# Side-chain swaps at the interface of a minibinder with RimM

An arginine on a strand of ribosome maturation factor RimM, from Synergistales, is the most distinctive residue of the site considered here. In the starting design, a 94-residue minibinder, it receives both a salt bridge and nonpolar packing.

The target sequence is: MRDLNEVNGSMSCKELVTIGRIVGAHGIRGELRLLPLTDFPDRFNHMNHLNVYRPNGSFWCRLTINSLREHVGKKQFIVGVDEIADRDEAENLRGGIVMIDPEERVELPEGFYWVDDLIGLDVMDVEGGDRLGVLVEIMPTGSNDVYVVEACDGKRHMLPAISEVVKEINVEEGFIKVHLMEGLWE

The starting binder sequence is: GFYEFRPNIGFRSEEEYAAYYERIADRLRDLRVGRFIMSAEPDPERGEVLFTVTIYGRVSEETLRRIVDDESRTVPPDGKIRLIIRFFVLPPLQ

Predicted structure:
């Protein structure tokens, strides 16, 4: 087991983790093509910033993500950022290495769950513990699964299975706790 | 909110729906709808492609429908690949 910080007194450096590489510009509006170099590329969906390093390892810049999408037909993302306005600026970042601190590496929801174990669980509001309905279907998508919840009135609601929404899954106790963001449950 | 549209259009190829997908992304960025994420998943056996769009921001269903309708007007009518496009509109991230 590696000590990521070596905080025992002689040299204390965080070991950065590479998660992607900027491979060029996309279009004329400053979007970047990002090649994921992580086993967990879905992490980019949840990131607010990219910390970009030069190939020599020195810090280059911090970019604020405003959009992210799959590059259709390629194993790359197209990332829109606030700090880059045009193609020339985006192209200047070619070769940049996107890294994170080790403690940012993962907070995926704990465990992987079989669909059969989740269908039929009670869906509860994390704020008040109110029972919202029953999970009746899981629809896979290209980015996140969609939980279909049937309320007691028979209406079906779609919730993206993301950490901002799904807060706890407890198969043994038979429930899923969700946070209902504004507009999510109509 | 959640909104699903099935415009009455068909694409002839991946290149064609990739171009449409990019036009949708451009519209969302130009309107400054907020941070957004998109994906596309083809289903060749059903002759469909599913676009999923998650938006952390403010945009009305009417505005999303207008975007989809506007970009759909330029799609040639003879394509067979049908579009399903889903929008999840969530509050801005804090």
């Amino acid at each position: 087991m590696r000590d990521l910080n070596e905080v025992n007194g002689s040299m204390s450096c965080k070991e950065l983790v590479t998660i992607g590489r900027i491979v060029g510009a996309h279009g004329i509006r400053g979007e970047l093509r990002l090649l994921p170099l992580t086993d967990f590329p879905d992490r980019f969906n949840h990131m607010n910033h990219l910390n970009v390093y030069r190939p020599n390892g020195s810090f280059w810049c911090r970019l604020t993500i405003n959009s992210l999408r799959e590059h259709v037909g390629k194993k790359q993302f197209i990332v829109g950022v606030d700090e880059i306005a045009d193609r020339d600026e985006a192209e200047n970042l070619r070769g940049g290495i996107v890294m994170i601190d080790p403690e940012e590496r993962v907070e995926l929801p704990e465990g992987f769950y079989w669909v059969d174990d989740l269908i039929g669980l009670d869906v509860m509001d994390v704020e008040g513990g109110d029972r919202l309905g029953v999970l009746v279907e899981i629809m896979p998508t290209g980015s996140n699964d969609v939980y279909v919840v049937e309320a007691c009135d028979g209406k079906r609601h779609m919730l993206p299975a993301i950490s901002e929404v799904v807060k706890e899954i407890n198969v043994e106790e038979g429930f899923i706790k969700v946070h209902l963001m504004e507009g999510l449950w109509e | 909110g959640f909104y699903e549209f099935r415009p009455n259009i068909g694409f002839r190829s991946e290149e064609e729906y990739a171009a449409y997908y990019e036009r949708i992304a451009d519209r969302l960025r130009d309107l400054r709808v907020g941070r957004f994420i998109m994906s596309a998943e083809p289903d060749p056996e059903r002759g469909e492609v599913l676009f999923t769009v998650t938006i952390y921001g403010r945009v009305s269903e009417e505005t999303l429908r207008r975007i989809v309708d506007d970009e759909s007007r330029t799609v040639p009518p003879d394509g067979k690949i049908r579009l399903i496009i889903r929008f999840f509109v969530l509050p801005p991230l804090q």

Every structure and every effect on binding described here is a computational judgement of a modelled interface, and none is a measurement.

That arginine is target Arg69. Strand 2 of the binder pairs with the strand that carries it, through backbone hydrogen bonds to target Asn66, Leu68 and Glu70. Binder helix 1 lies across target Val72 and Arg69 and reaches a polar loop bearing His26, Arg29 and Glu31. Binder strand 4 meets a hydrophobic patch around target Val146, Pro160 and Leu184. Each step makes one or more swaps in the parent, meaning the best design so far, and is judged against it.

Step 1. E41Y makes predicted binding no different. Binder Glu41, on strand 2, only grazes the target loop from Pro140 to Gly142. The tyrosine lies against Thr141 and Gly142 of that loop and hydrogen-bonds to Thr141 and Ser143, while binder Ser39 also gains a bond to Ser143. The added contacts bring no evident advantage, and the swap is not kept.

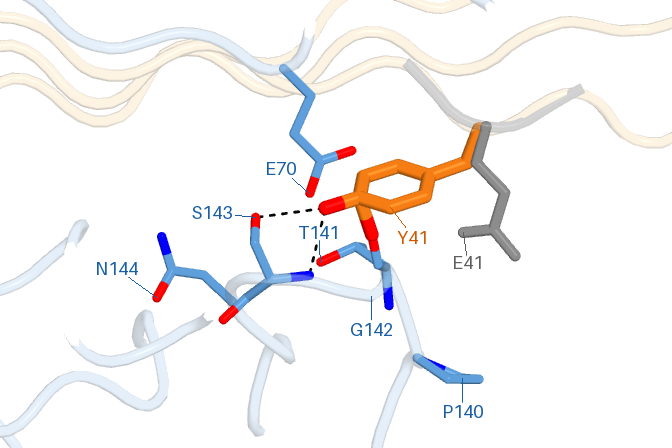
The E41Y swap beside target Thr141, Gly142 and Ser143, with the old side chain in gray, the new one in orange and target residues in blue. Throughout, dashed lines are the polar contacts of just the one model drawn; the description keeps to bonds found in a majority of the models.

Step 2. With I37Y, the modelled complex seems about as tightly bound. Binder Ile37, on strand 2, rests against target Asn45. Tyrosine keeps that contact, adds a hydrogen bond to the Asn45 backbone and reaches target Leu68. The site appears to accommodate a ring without rewarding it, and the parent keeps isoleucine.

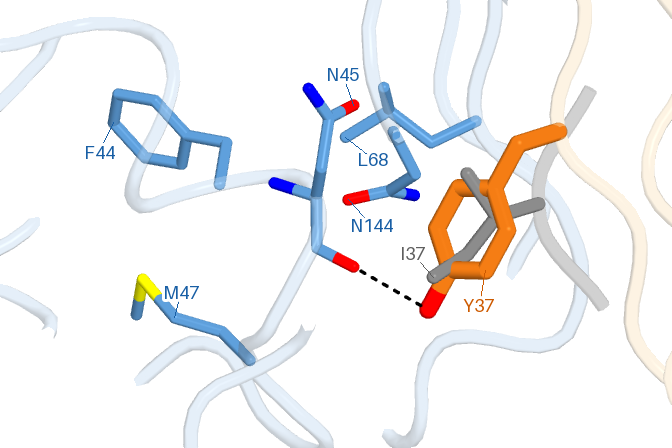
The I37Y swap with target Asn45, Met47 and Leu68.

Step 3. Due to F2Y and E22Q together, the predicted interaction is undermined. In the parent, Phe2 of strand 1 touches target Met158, while Glu22 of helix 1 hydrogen-bonds to target His26 and forms a salt bridge with Arg69. The variant cannot be placed reliably on the target and is discarded. Loss of the salt bridge is a plausible cause, since glutamine is uncharged, but the two swaps are not separated here.

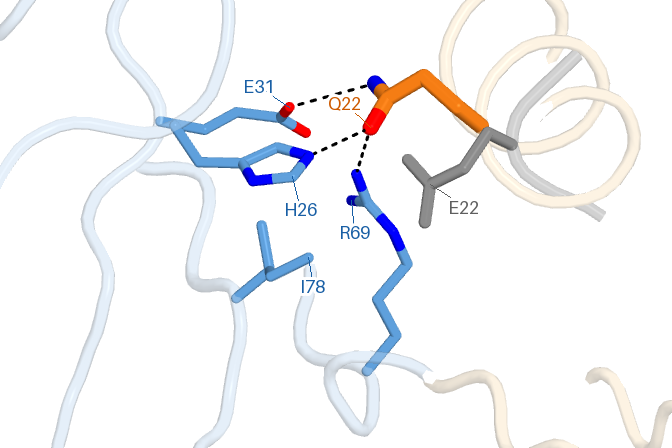
The E22Q swap with target His26, Glu31 and Arg69.

Step 4. With R35N, the binder is predicted to hold the target less firmly. Binder Arg35, on strand 2, hydrogen-bonds to target Asn48 and to the backbone of Asn45 and Met47, and lies against Asn66. The variant has no dependable bound structure, so its contacts are unknown. Asparagine may lack the reach or the charge to engage this loop, and arginine stays.

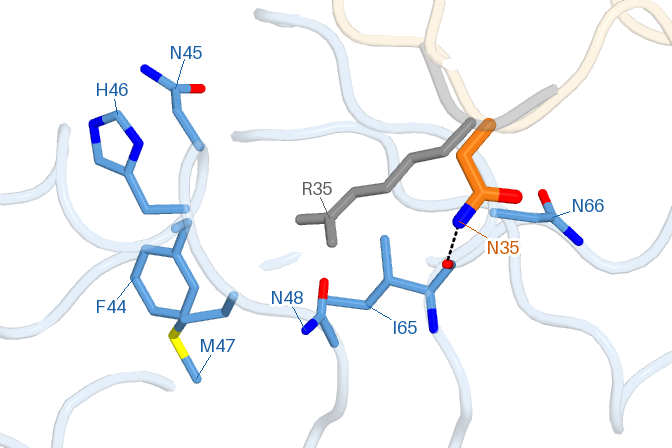
The R35N swap with target Asn45, Met47, Asn48 and Asn66.

Step 5. In the variant carrying D30L and F36A, interaction with the target is expected to be disfavoured. Binder Asp30, on helix 1, forms a salt bridge with target Arg29. Binder Phe36, on strand 2, pairs through its backbone with target Asn66 and Leu68 and covers Ser67. The variant's position on the target is uncertain. Either the lost charge or the lost ring could be responsible, and neither swap is retained.

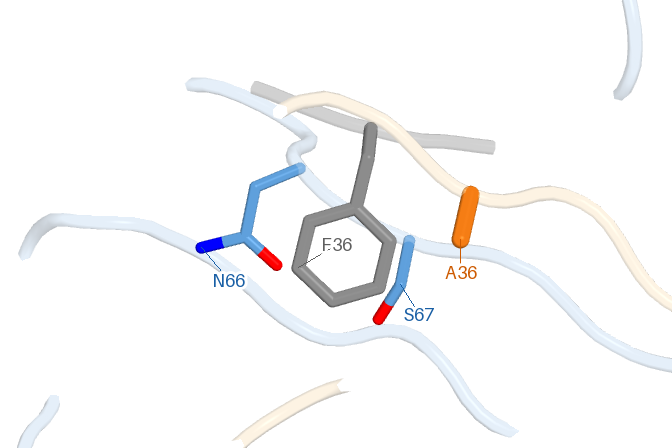
The F36A swap with target Asn66 and Ser67.

Step 6. As for F2N, predicted binding is essentially unaffected. On binder strand 1, Phe2 leans on target Met158, whereas asparagine touches target Leu184 and hydrogen-bonds to its backbone. An aromatic ring therefore seems dispensable here, which casts some suspicion on E22Q in step 3. The parent is unchanged.

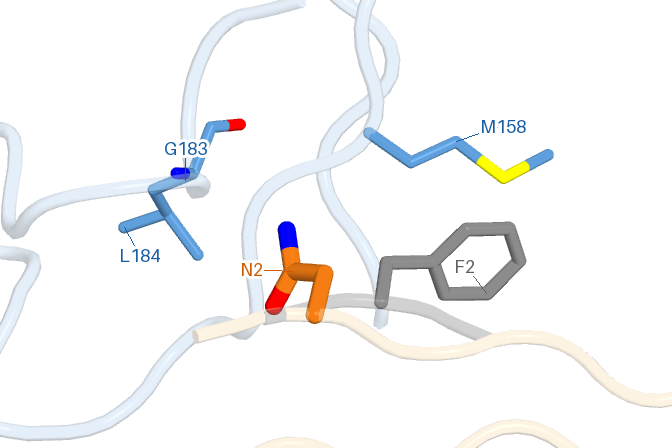
The F2N swap with target Met158, Gly183 and Leu184.

Step 7. I37N makes predicted binding much stronger. On binder strand 2, the packing of isoleucine against target Asn45 gives way to a hydrogen bond with that residue's backbone. Binder Arg35 gains contact with target Ile65 and loses its bond to Asn48, and binder Asp26 no longer sits near the like charge of target Glu31. Tyrosine also bonds to the Asn45 backbone in step 2, without benefit, so the bond alone is an incomplete explanation, and the compactness of asparagine may matter too. This variant becomes the parent.

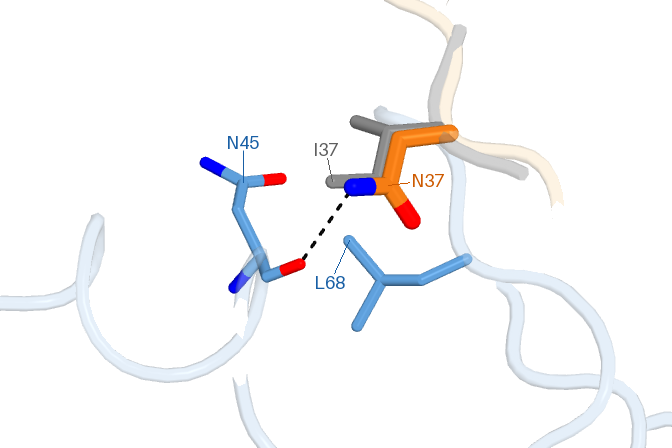
The I37N swap with target Asn45 and Leu68.

Step 8. With L90W, the overall complex seems just as tightly bound in the prediction. Binder Leu90, on strand 4, touches target Leu184, and the larger tryptophan spreads over Val146, Met158, Leu159 and Pro160 as well. Binder Ser39 and Tyr56 gain hydrogen bonds to target Thr141 and Asn144, respectively. However, binder Pro91 leaves target Met181, and binder Asp26 again approaches target Glu31. These gains and losses may cancel, and the parent stands.

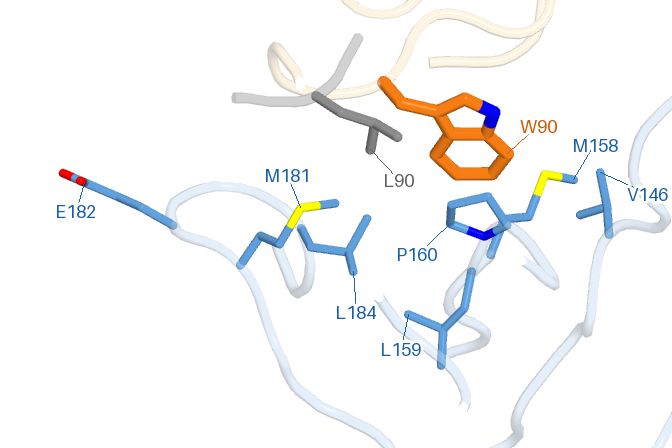
The L90W swap with target Val146, Met158, Leu159, Pro160 and Leu184.

Step 9. Due to R29K, N37Y and A40V, the computed interaction is undermined. On binder helix 1, Lys29 keeps the salt bridge to target Glu31 but lacks the arginine's hydrogen bond to the backbone of target Arg29. On strand 2, Tyr37 keeps the bond to target Asn45 and adds packing there and at Leu68. Binder Val40 touches target Val72 and makes a backbone bond to Glu70, both of which alanine scarcely reaches. Giving up Asn37 may be the cost, in line with steps 2 and 7, but no swap is isolated and the set is dropped.

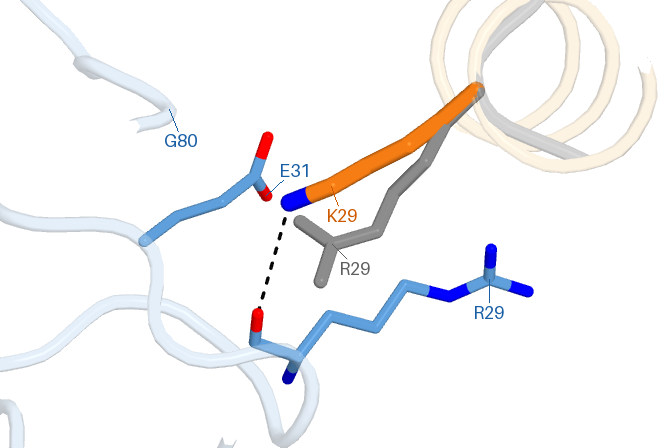
The binder's R29K swap with target Arg29, Glu31 and Gly80.

Step 10. With N37L, the modelled binder holds the target far less firmly. Leucine on strand 2 lies against target Asn45 and Leu68, but its side chain cannot make asparagine's hydrogen bond to the Asn45 backbone. Binder Glu22 and Asp26 also come close to the negative charge of target Glu31. The lost bond and the added repulsion may both contribute in this parent, which keeps Asn37.

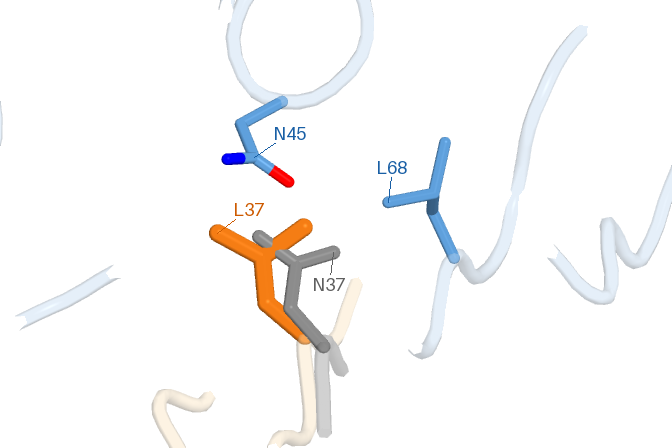
The N37L swap with target Asn45 and Leu68.

Step 11. In the variant combining R29K, N37L and L90W, interaction with the target is predicted to be favoured. Binder Lys29 gives up the bond to the backbone of target Arg29, but avoids the close approach of their positive charges and keeps the salt bridge to target Glu31. Binder Leu37 trades its predecessor's hydrogen bond for packing on target Asn45, Leu68 and now Ser143, and binder Trp90 again extends across the hydrophobic patch. Alone, N37L is strongly unfavourable and L90W neutral, so the effects seem to depend on one another in a way the contacts do not resolve. All three swaps pass into the new parent.

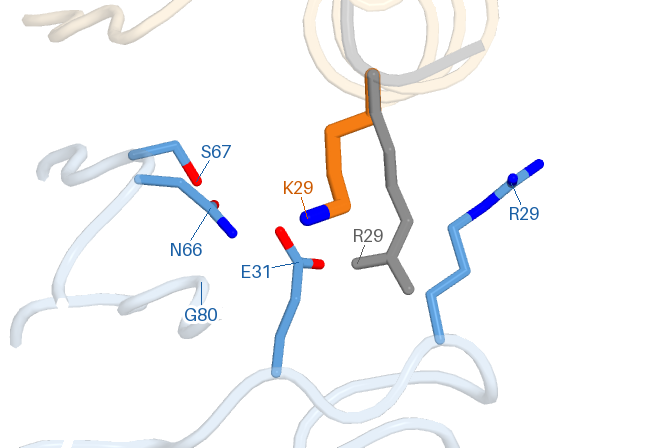
The binder's R29K swap with target Arg29, Glu31, Asn66 and Ser67.

Step 12. In the case of R35H, T54L and P91R, predicted binding suffers greatly. In the parent, Arg35 hydrogen-bonds to target Met47 and Asn48, Thr54 of strand 3 skims the target loop around Ser143, and the loop residue Pro91 rests on target Met181, Gly183 and Leu184. No trustworthy arrangement emerges for the variant. Shorter reach at binder position 35, bulk at 54 or a charge beside nonpolar surface at 91 could each do harm, and all are rejected.

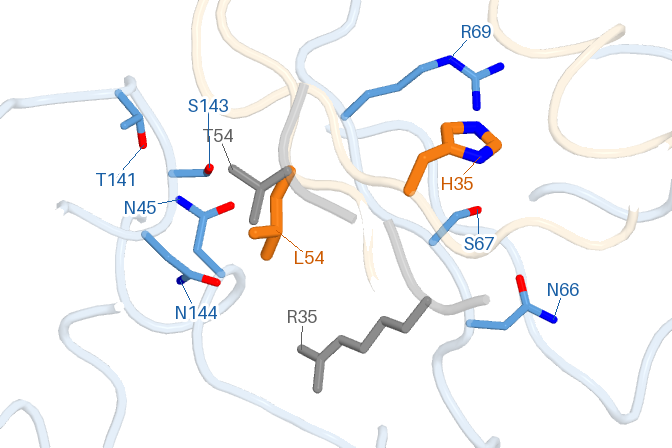
The R35H and T54L swaps, laid onto the parent's pose, with target Asn45, Asn66, Thr141, Ser143 and Asn144.

Step 13. M38Y makes computed binding much weaker. Binder Met38, on strand 2, pairs through its backbone with target Leu68 and Glu70 and lies along Arg69. Tyrosine keeps the Leu68 and Arg69 contacts, but the bond to Glu70 disappears, as does the one from binder Ala40. Binder Tyr56 also loses target Pro160. The rigid ring probably pries the paired strands apart at one end, and methionine is retained.

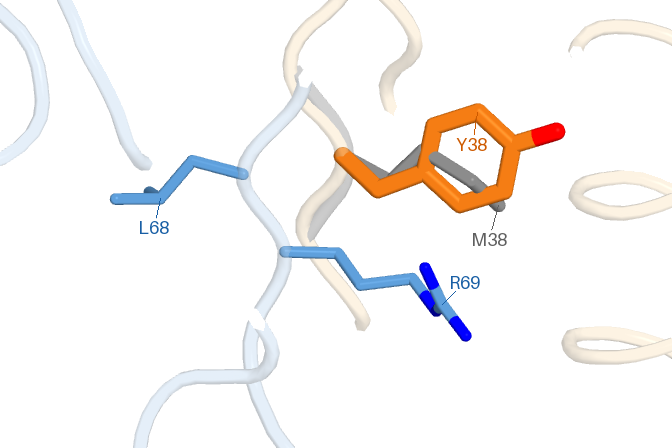
The M38Y swap with target Leu68 and Arg69.

Step 14. With R35K and L83P, the predicted complex seems more tightly bound. Lys35 on binder strand 2 reproduces the arginine's contacts, bonding to target Asn48 and the Met47 backbone and lying against Asn66. Binder position 83, on strand 4, has no consistent contact with the target as either leucine or proline. The contacts thus leave the gain unexplained, and both swaps are carried forward.

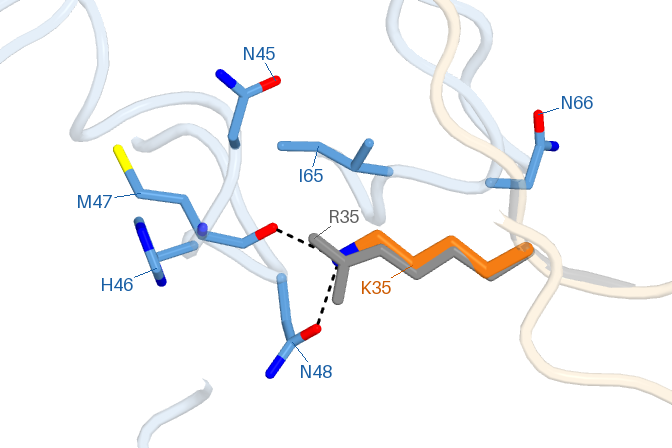
The R35K swap with target Met47, Asn48 and Asn66.

Step 15. Due to E22D, L37V and L93H, the modelled interaction is undermined. Asp22 on binder helix 1 preserves the links to target His26 and Arg69, and binder His93, in a loop, keeps target Glu164 and adds Met181. Val37 on strand 2 still touches target Ser143 but exchanges Leu68 for Asn45. Elsewhere, binder Lys29 loses its packing on target Arg29 and Glu31, and binder Ala40 its bond to target Glu70. The shorter side chains may seat the binder less well, though blame cannot be assigned to one swap. The parent stays.

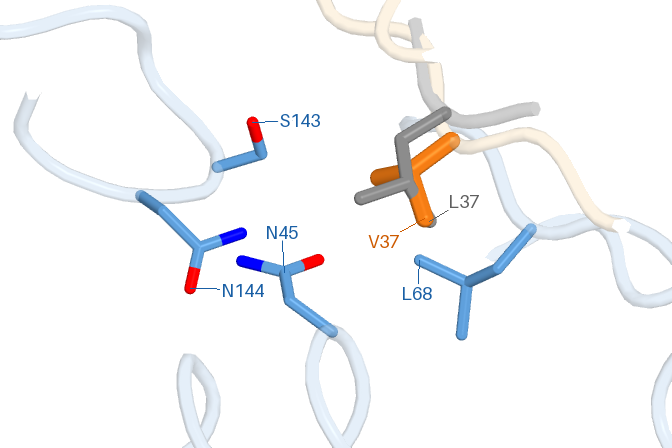
The L37V swap with target Asn45, Leu68 and Ser143.

Step 16. With F88R, the binder is expected to hold the target less firmly. Phe88, on binder strand 4, sits on target Met139, Thr141 and Val146, whereas arginine finds no lasting partner. The binder shifts, losing the salt bridge from its Asp26 to target Arg29, the contact of its Leu37 with target Ser143 and the bond from its Ser39 to target Thr141. A charged group appears ill suited to this largely nonpolar surface, and phenylalanine is kept.

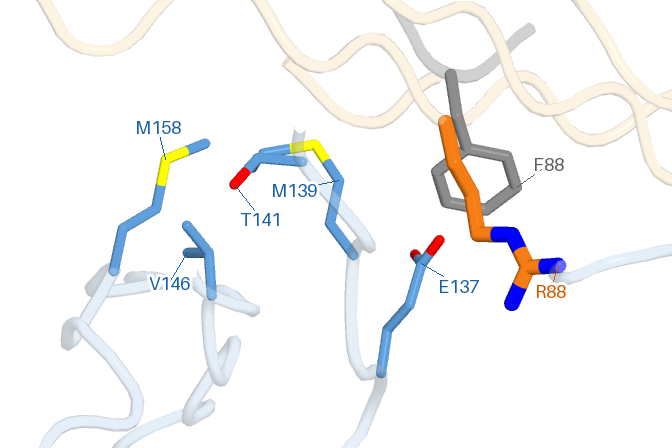
The F88R swap with target Met139, Thr141 and Val146.

The best design overall is that of step 14. It differs from the start by R29K, R35K, I37L, L83P and L90W, and its predicted binding is far better, with a confidently modelled interface.

Its sequence is: GFYEFRPNIGFRSEEEYAAYYERIADRLKDLRVGKFLMSAEPDPERGEVLFTVTIYGRVSEETLRRIVDDESRTVPPDGKIRPIIRFFVWPPLQ

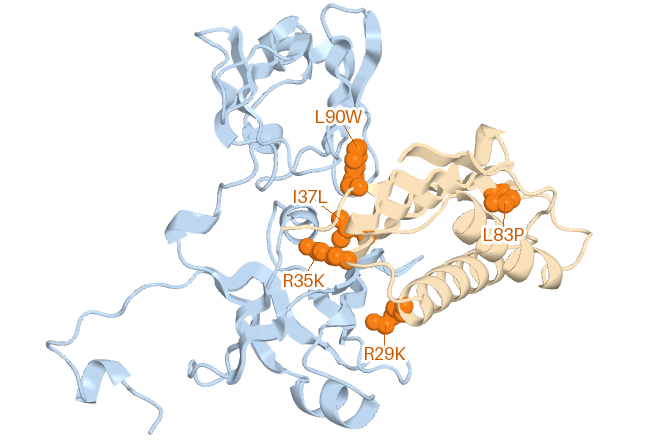
The whole final complex, with the target in pale blue, the binder in pale orange and the side chains that differ from the start as orange spheres.

The predictions favour a binder whose strand 2 stays paired with target Asn66 to Glu70 through the backbone of positions 36, 38 and 40, with flexible methionine preferred to tyrosine at 38. Binder position 35 does best with a long, positive side chain, lysine or arginine, that reaches the target loop at Met47 and Asn48. Position 37 depends on context: asparagine is the best single swap, while leucine succeeds only in the company of Lys29 and Trp90.

On binder helix 1, the favoured designs cover target Val72 and Arg69 with tyrosines and alanines. They also match the target's charges, placing Glu22 opposite target Arg69, Asp26 and Asp30 opposite target Arg29, and a basic residue at 29 near target Glu31. On strand 4, they set Phe88 on the hydrophobic patch, with Trp90 as part of the successful combination and Pro91 just beyond it. The predictions argue against a charge at binder position 88, a bulky ring at 38, a short side chain at 35 and, less certainly, removal of the acids at 22 and 30. Extra contacts alone, as at position 41, are not enough to improve predicted binding.